The binder covers a largely helical surface of its target, a putative zinc-finger domain-containing protein, where aliphatic side chains and threonines lie alongside tyrosine rings.

Target sequence: MNCTDLLGQLTDYFDDKLSADLREEIRVHTAGCQHCRVVLNTTRQTIEVYKGTEIYEVSSELRERLHSAIMARCLDSKK

Starting design, an 88-residue minibinder: SPFLSPRAKKEIKIFKEAKKLIEKAKTKKEMIEYSKIIIERFEKAGFEKTANVVRILLDYIEKAESEEMLKLLKEAMMKVFVMMKNMQ

In silico complex, binder last:
Amino acid sequence: MNCTDLLGQLTDYFDDKLSADLREEIRVHTAGCQHCRVVLNTTRQTIEVYKGTEIYEVSSELRERLHSAIMARCLDSKK
Amino acid sequence: SPFLSPRAKKEIKIFKEAKKLIEKAKTKKEMIEYSKIIIERFEKAGFEKTANVVRILLDYIEKAESEEMLKLLKEAMMKVFVMMKNMQ
Repeated sequence: MNCTDLLGQLTDYFDDKLSADLREEIRVHTAGCQHCRVVLNTTRQTIEVYKGTEIYEVSSELRERLHSAIMARCLDSKK
Repeated sequence: SPFLSPRAKKEIKIFKEAKKLIEKAKTKKEMIEYSKIIIERFEKAGFEKTANVVRILLDYIEKAESEEMLKLLKEAMMKVFVMMKNMQ
């Protein structure tokens, strides 16, 4: 199984239409493949946020960049 | 469809537009730029949860360090848009 194969199975995976054997194969493969793990986890997270079963939070890095940009603008306007 | 609300029809249209736009992206820079455009489009139409979906995908795109991962994330993004379009 490769990541292209996994992409082809995503809809059925999240619709619970895959056999137990194929779900287990995906689980074992994603434990050993970072790229496939990222794809599966990203897709799961997006579905959960869309359905409202998970709350999206802005990453700490993005939050810090936004905060720094706001602070820079505030300092400039005080001059 | 006669059973879809006007709001659902509007969101479906934006999913189709977003998929077409991201499909054209050839570089990491374009994927980032187009993702930001898609986020704004969903926000202005009042689909904040869907905008947050695209923000998650954008975060992964920004962190990607290989062309292989970027290609996979592009395909995953398009797949996610189709899946969500089909949910309603």

Binder helix 3 lies against target T46, V49 and Y56, helix 4 meets target L7, H35 and I47, and both join helix 1 around target Y50. All structures and outcomes here are computed, with no laboratory measurement behind them. Each trial mutates the working design, the best so far, and is compared with it.

## Trial 1: N52K

Problem: What does N52K in helix 3 do?

Solution: Predicted binding is greatly reduced. The asparagine rests on target Y56, whereas lysine meets target V49. Binder I56 also loses Y56, so a loosened hold on that ring may be the cost.

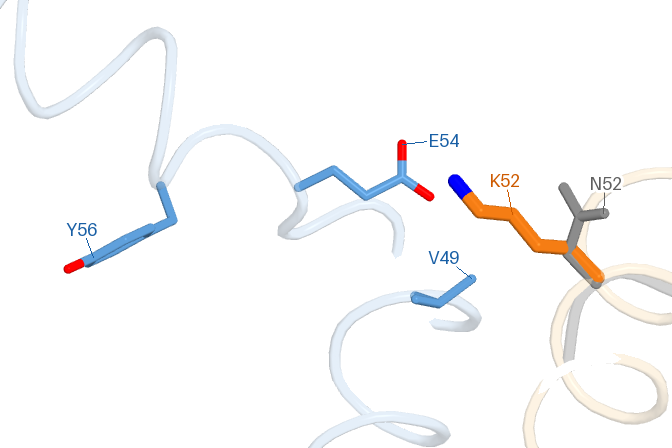
N52K near target V49, E54 and Y56, with the old side chain gray, the new one orange and target residues blue. Only one of the repeated predictions is pictured each time, with dashes for its possible hydrogen bonds; only those that persist from model to model count as bonds in the text.

## Trial 2: M83V

Problem: How does M83V in helix 4 fare?

Solution: It ranks far worse. Methionine reaches target T11, F14 and I47, and with valine the binder has no reliable placement. A short, branched side chain probably cannot span that distance.

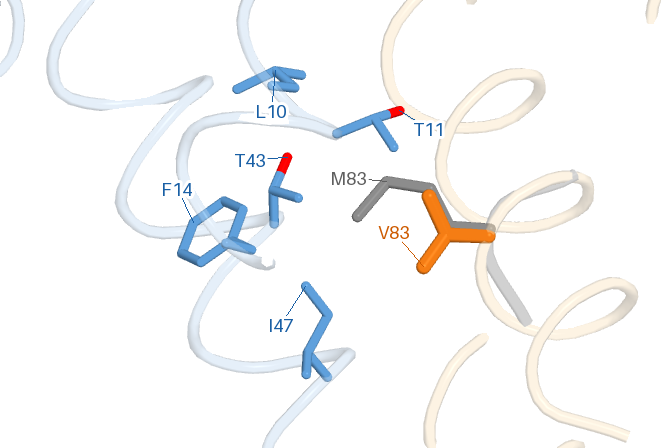
M83V laid onto the earlier pose, near target T11, F14 and I47.

## Trial 3: E68D

Problem: Does E68D in helix 4 change the prediction?

Solution: Predicted binding is essentially unchanged. Glutamate leans on target H35 and the shorter aspartate only grazes it, suggesting that this contact contributes little.

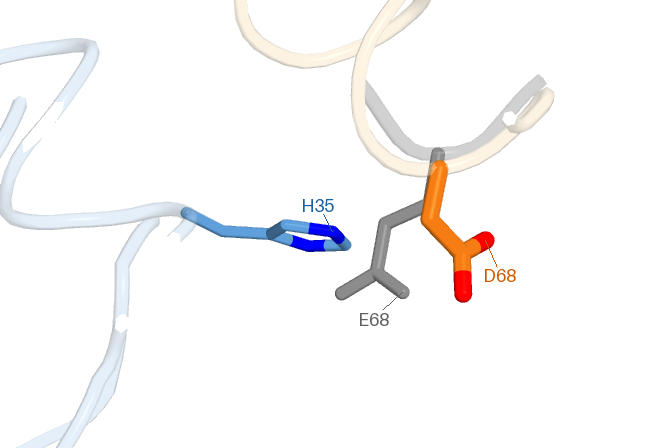
E68D beside target H35.

## Trial 4: M69E

Problem: What follows from M69E in helix 4?

Solution: Computed binding goes down. Methionine covers target H35 and V38; with glutamate the binder sits differently, and the new side chain just brushes target V58. A charge probably suits the original, partly nonpolar site poorly.

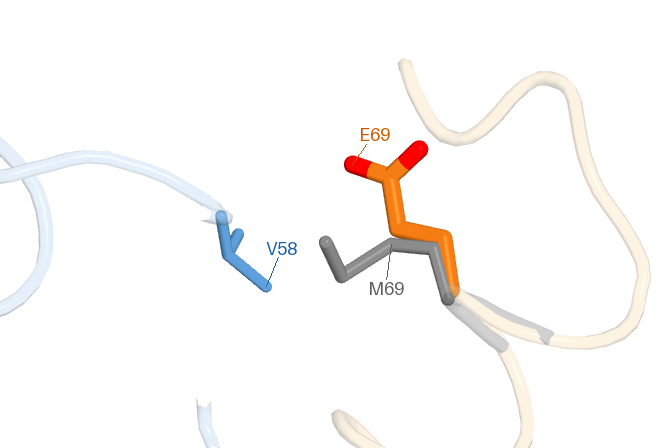
M69E near target V58, with the old binder laid onto the new pose.

## Trial 5: M84L

Problem: How does M84L in helix 4 rank?

Solution: It ranks better and enters the working design. Methionine contacts target T46, I47 and Y50, while leucine keeps I47 and Y50. The contacts alone do not explain the gain, though leucine may offer similar hydrophobic packing with less flexibility to lose.

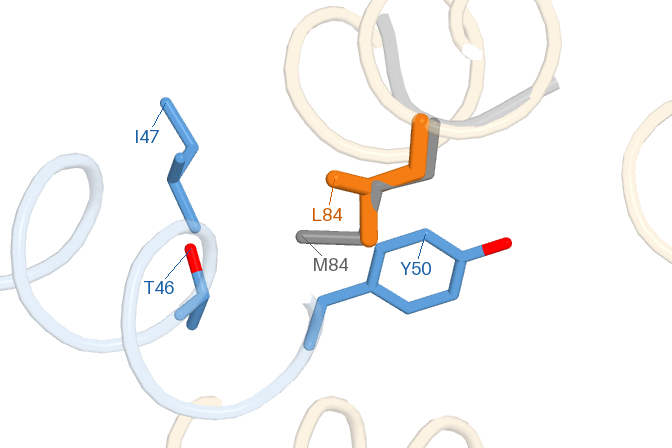
M84L with target T46, I47 and Y50.

## Trial 6: N52E and A76L

Problem: What happens with N52E in helix 3 and A76L in helix 4?

Solution: Predicted binding is reduced. Leucine settles against target L7, V39 and T42, where alanine makes little contact, but position 52 trades target Y56 for V49. The binder shifts, and its R55 and I56 also leave Y56, which may outweigh the added packing.

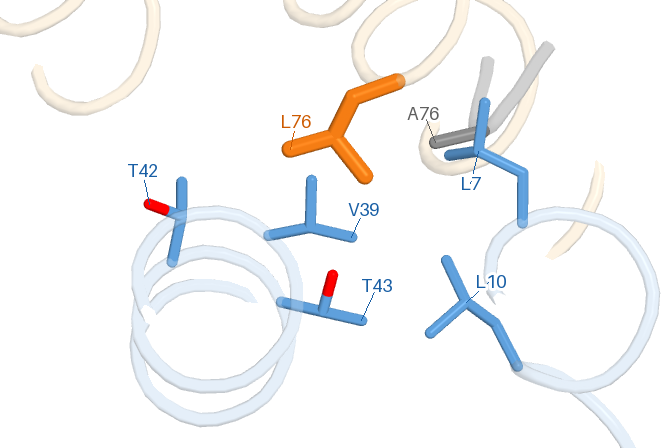
A76L among target L7, V39 and T42.

## Trial 7: R55K

Problem: What is the effect of R55K in helix 3?

Solution: Computed binding stays about level, so R55 remains. Lysine keeps arginine's charge and its contact with target Y56, and adds target V58 and L66. The wider contact brings no evident benefit.

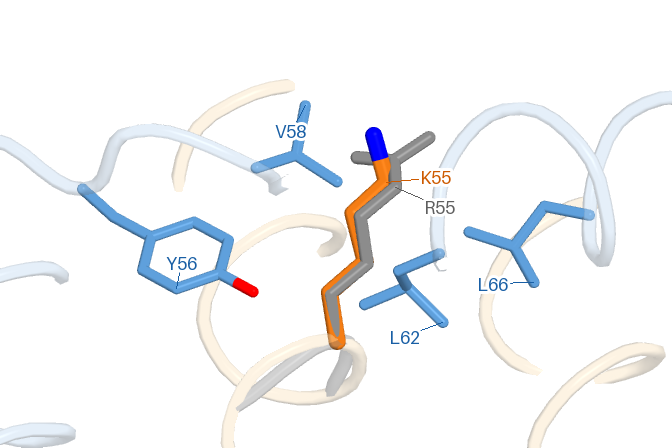
R55K near target Y56, V58 and L66, with the old binder laid onto the new pose.

## Trial 8: N52F and M83E

Problem: How do N52F in helix 3 and M83E in helix 4 fare together?

Solution: The calculation strongly disfavors them and finds no dependable pose. In the working design, N52 touches target Y56, and M83 meets target L10, T11, T43 and I47. Burying a charge at 83 is a plausible penalty, but the mutations cannot be separated.

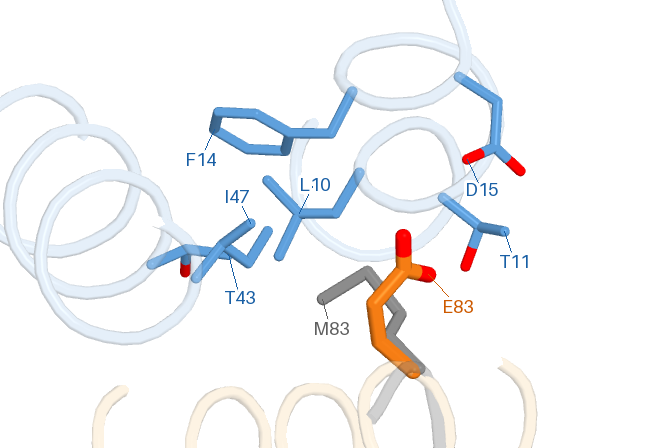
M83E laid onto the earlier pose, near target L10, T11, T43 and I47.

## Trial 9: L73Y

Problem: What does L73Y in helix 4 do?

Solution: It ranks about the same and is not kept. Leucine skims target V38, while tyrosine lies against V38 and V39. Binder E68 loses target H35 and binder M69 loses V38, perhaps cancelling the gain.

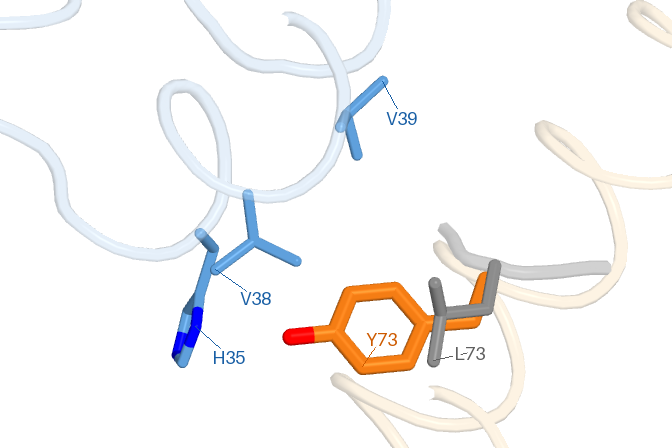
L73Y beside target H35, V38 and V39.

## Trial 10: I56T

Problem: How does the prediction respond to I56T in helix 3?

Solution: Computed binding drops sharply. Isoleucine nestles among target Q45, T46, V49 and Y56; with threonine, the binder's placement becomes uncertain. The smaller, more polar side chain probably fills this site poorly.

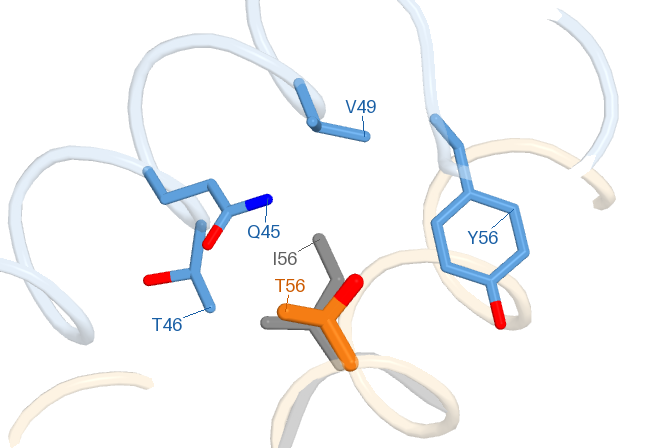
I56T laid onto the earlier pose, among target Q45, T46, V49 and Y56.

## Trial 11: T50L and S66Y

Problem: What comes of T50L in helix 3 with S66Y in a loop?

Solution: The pair ranks far worse, with no trustworthy pose. Binder T50 sits against target Y50, and binder S66 hardly reaches target H35. Either larger replacement might crowd the interface.

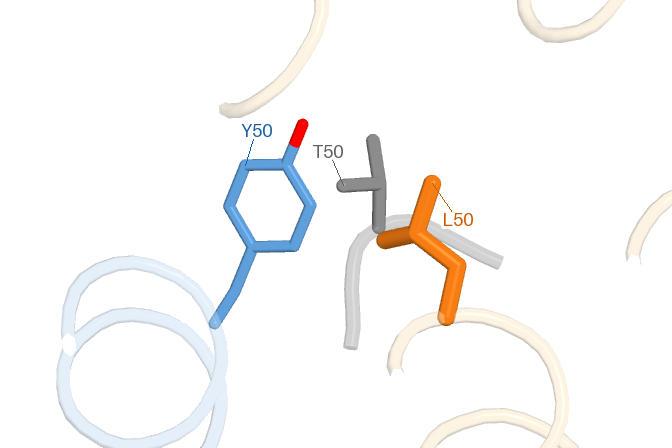
T50L beside target Y50.

## Trial 12: R55W and A76L

Problem: What happens with R55W in helix 3 and A76L in helix 4?

Solution: Predicted binding is improved, and both join the working design. Where arginine meets target Y56, tryptophan's broad ring also covers V58, L62, R63 and L66. Leucine again fills the space beside target L7, V39 and T42. Added hydrophobic burial is the likely reason, but neither mutation is tested alone, and A76L also appears in the disfavored pair of trial 6.

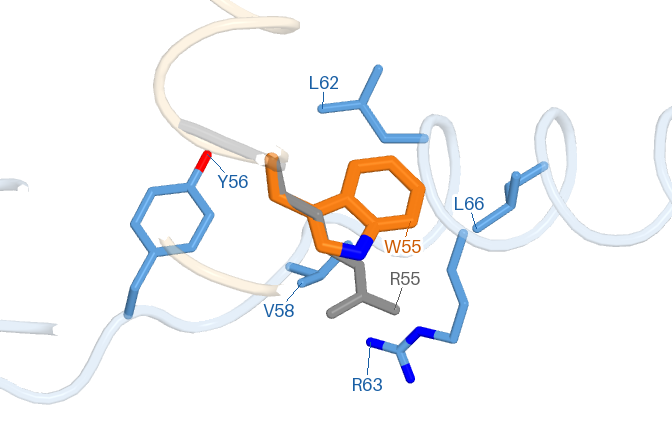
R55W with target Y56, V58, L62, R63 and L66, the old binder laid onto the new pose.

## Trial 13: S66L

Problem: How does the loop mutation S66L rank?

Solution: It ranks worse. Serine grazes target H35, and leucine finds no lasting partner on the target. So small a contact change leaves the result unexplained.

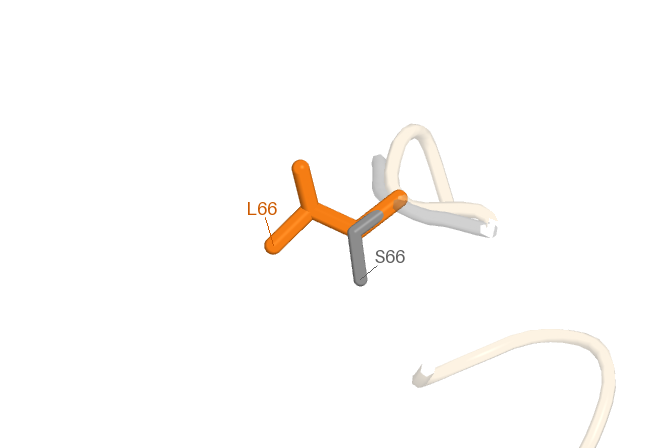
S66L, with the old binder laid onto the new pose and no target residue close enough to draw.

## Trial 14: F15L and N52R

Problem: What do F15L in helix 1 and N52R in helix 3 do together?

Solution: Predicted binding is about unchanged, and neither is kept. Leucine gives up phenylalanine's contact with target Y50, while arginine stays on target Y56. Compared with trial 1, this suggests that holding Y56 matters more than the charge at 52.

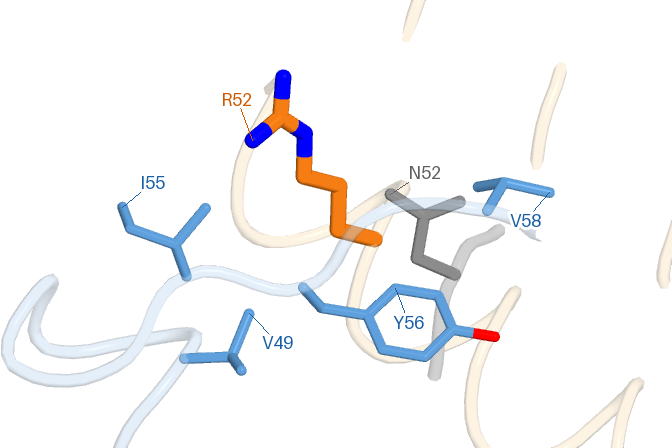
N52R near target V49, Y56 and V58.

## Trial 15: I39L

Problem: What is the effect of I39L in helix 2?

Solution: Computed binding holds roughly steady, and I39 stays. Isoleucine rests on target L66, which leucine scarcely reaches, so this contact appears dispensable.

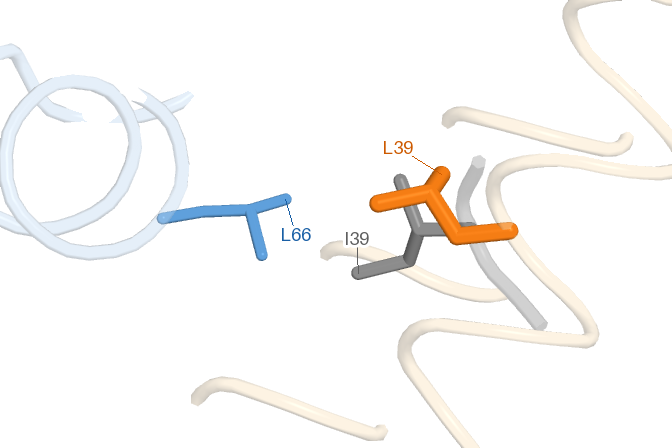
I39L beside target L66.

## Trial 16: E40K and M87E

Problem: How do E40K in helix 2 and M87E in helix 4 fare?

Solution: Predicted binding is greatly reduced, and no convincing pose emerges. Beforehand, E40 contacts target I70, and M87 lies on target Y50 and K51. Glutamate may cover the ring poorly despite the nearby lysine, though the charge reversal at 40 could also contribute.

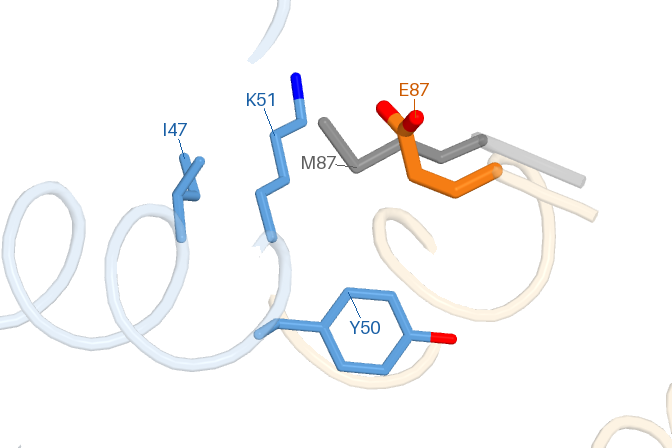
M87E near target I47, Y50 and K51.

## Trial 17: W55K and D59Y

Problem: What follows from W55K and D59Y, both in helix 3?

Solution: Computed binding falls steeply. Tryptophan's packing from target Y56 to L66 disappears, as does aspartate's faint touch on Y56 and L62. The binder shifts, and neither new side chain holds steady contact. Losing the tryptophan probably matters, but lysine matches arginine in trial 7, so D59Y may share the blame.

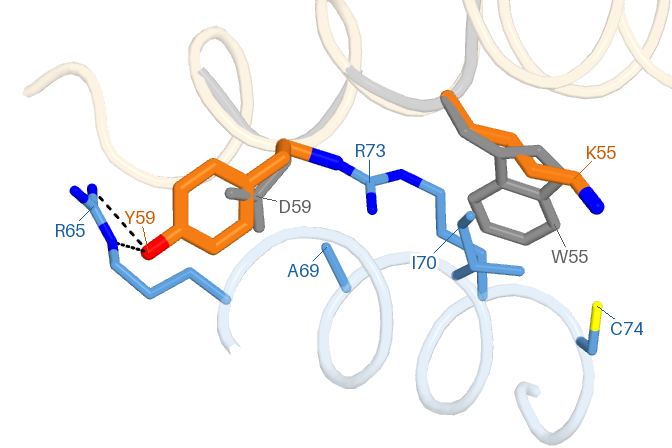
W55K and D59Y with target R65, A69, I70 and R73, the old binder laid onto the new pose.

## Trial 18: E11L and V53P

Problem: How do E11L in helix 1 and V53P in helix 3 rank?

Solution: They rank far worse. Leucine cannot make glutamate's hydrogen bond to target Y50. Proline keeps valine's contacts with target T46 and Y50 but loses V49 and, lacking a backbone amide hydrogen, may distort the helix. Either change could be responsible.

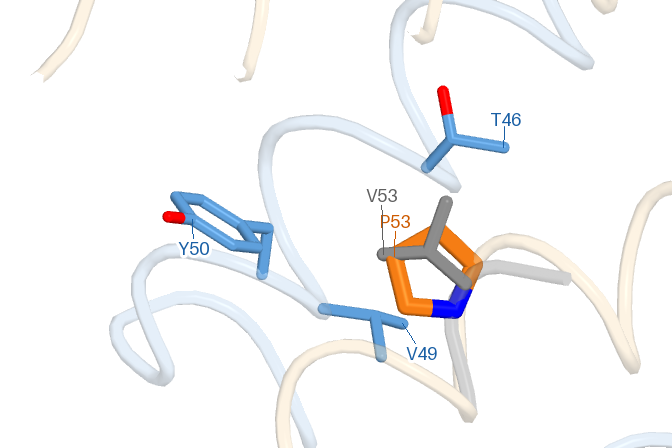
V53P near target T46, V49 and Y50, with the old binder laid onto the new pose.

## Trial 19: M69Q and M83S

Problem: What happens with M69Q and M83S, both in helix 4?

Solution: The calculation strongly disfavors the pair and cannot place the binder reliably. In the working design, M69 covers target H35 and V38, and M83 meets target L10 and T43. Polar replacements probably weaken packing at both ends of the helix.

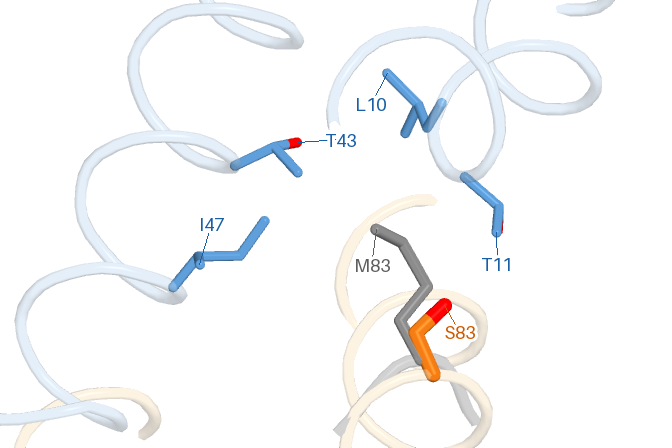
M83S laid onto the earlier pose, near target L10, T11, T43 and I47.

## What the predictions favor

The best design comes from trial 12, carries R55W, A76L and M84L, and ranks better than the start.

Final sequence: SPFLSPRAKKEIKIFKEAKKLIEKAKTKKEMIEYSKIIIERFEKAGFEKTANVVWILLDYIEKAESEEMLKLLKELMMKVFVMLKNMQ

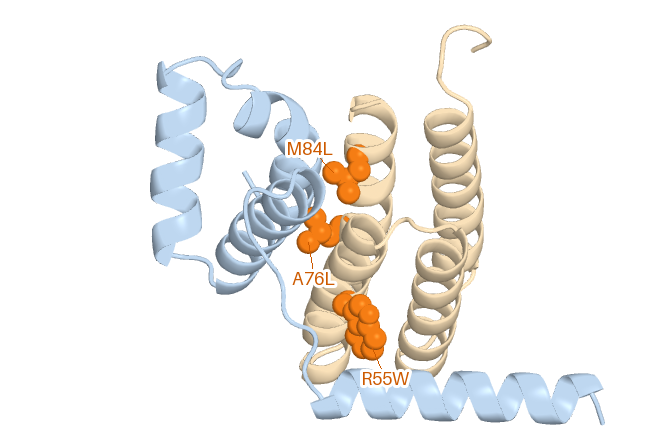
The final complex, with the target pale blue, the binder pale orange and the side chains of R55W, A76L and M84L as orange spheres.

The predictions favor a largely hydrophobic face on binder helices 3 and 4. On helix 3, that means isoleucine at 56, a residue at 52 that stays on target Y56, and a broad aromatic at 55 reaching target L62 and L66, favored together with leucine at 76 against target L7, V39 and T42. Helix 4 also does best with leucine at 84 and long, nonpolar methionines at 69 and 83. Binder E11, T50, V53 and M87 seem worth keeping around target Y50, although that evidence comes from paired mutations.

Binder positions 39, 68 and 73 tolerate the replacements tried, without predicted gain. The calculations argue against shortening residue 83, putting polar or charged groups at 56, 69 or 83, adding bulk at loop position 66, or pulling helix 3 away from target Y56.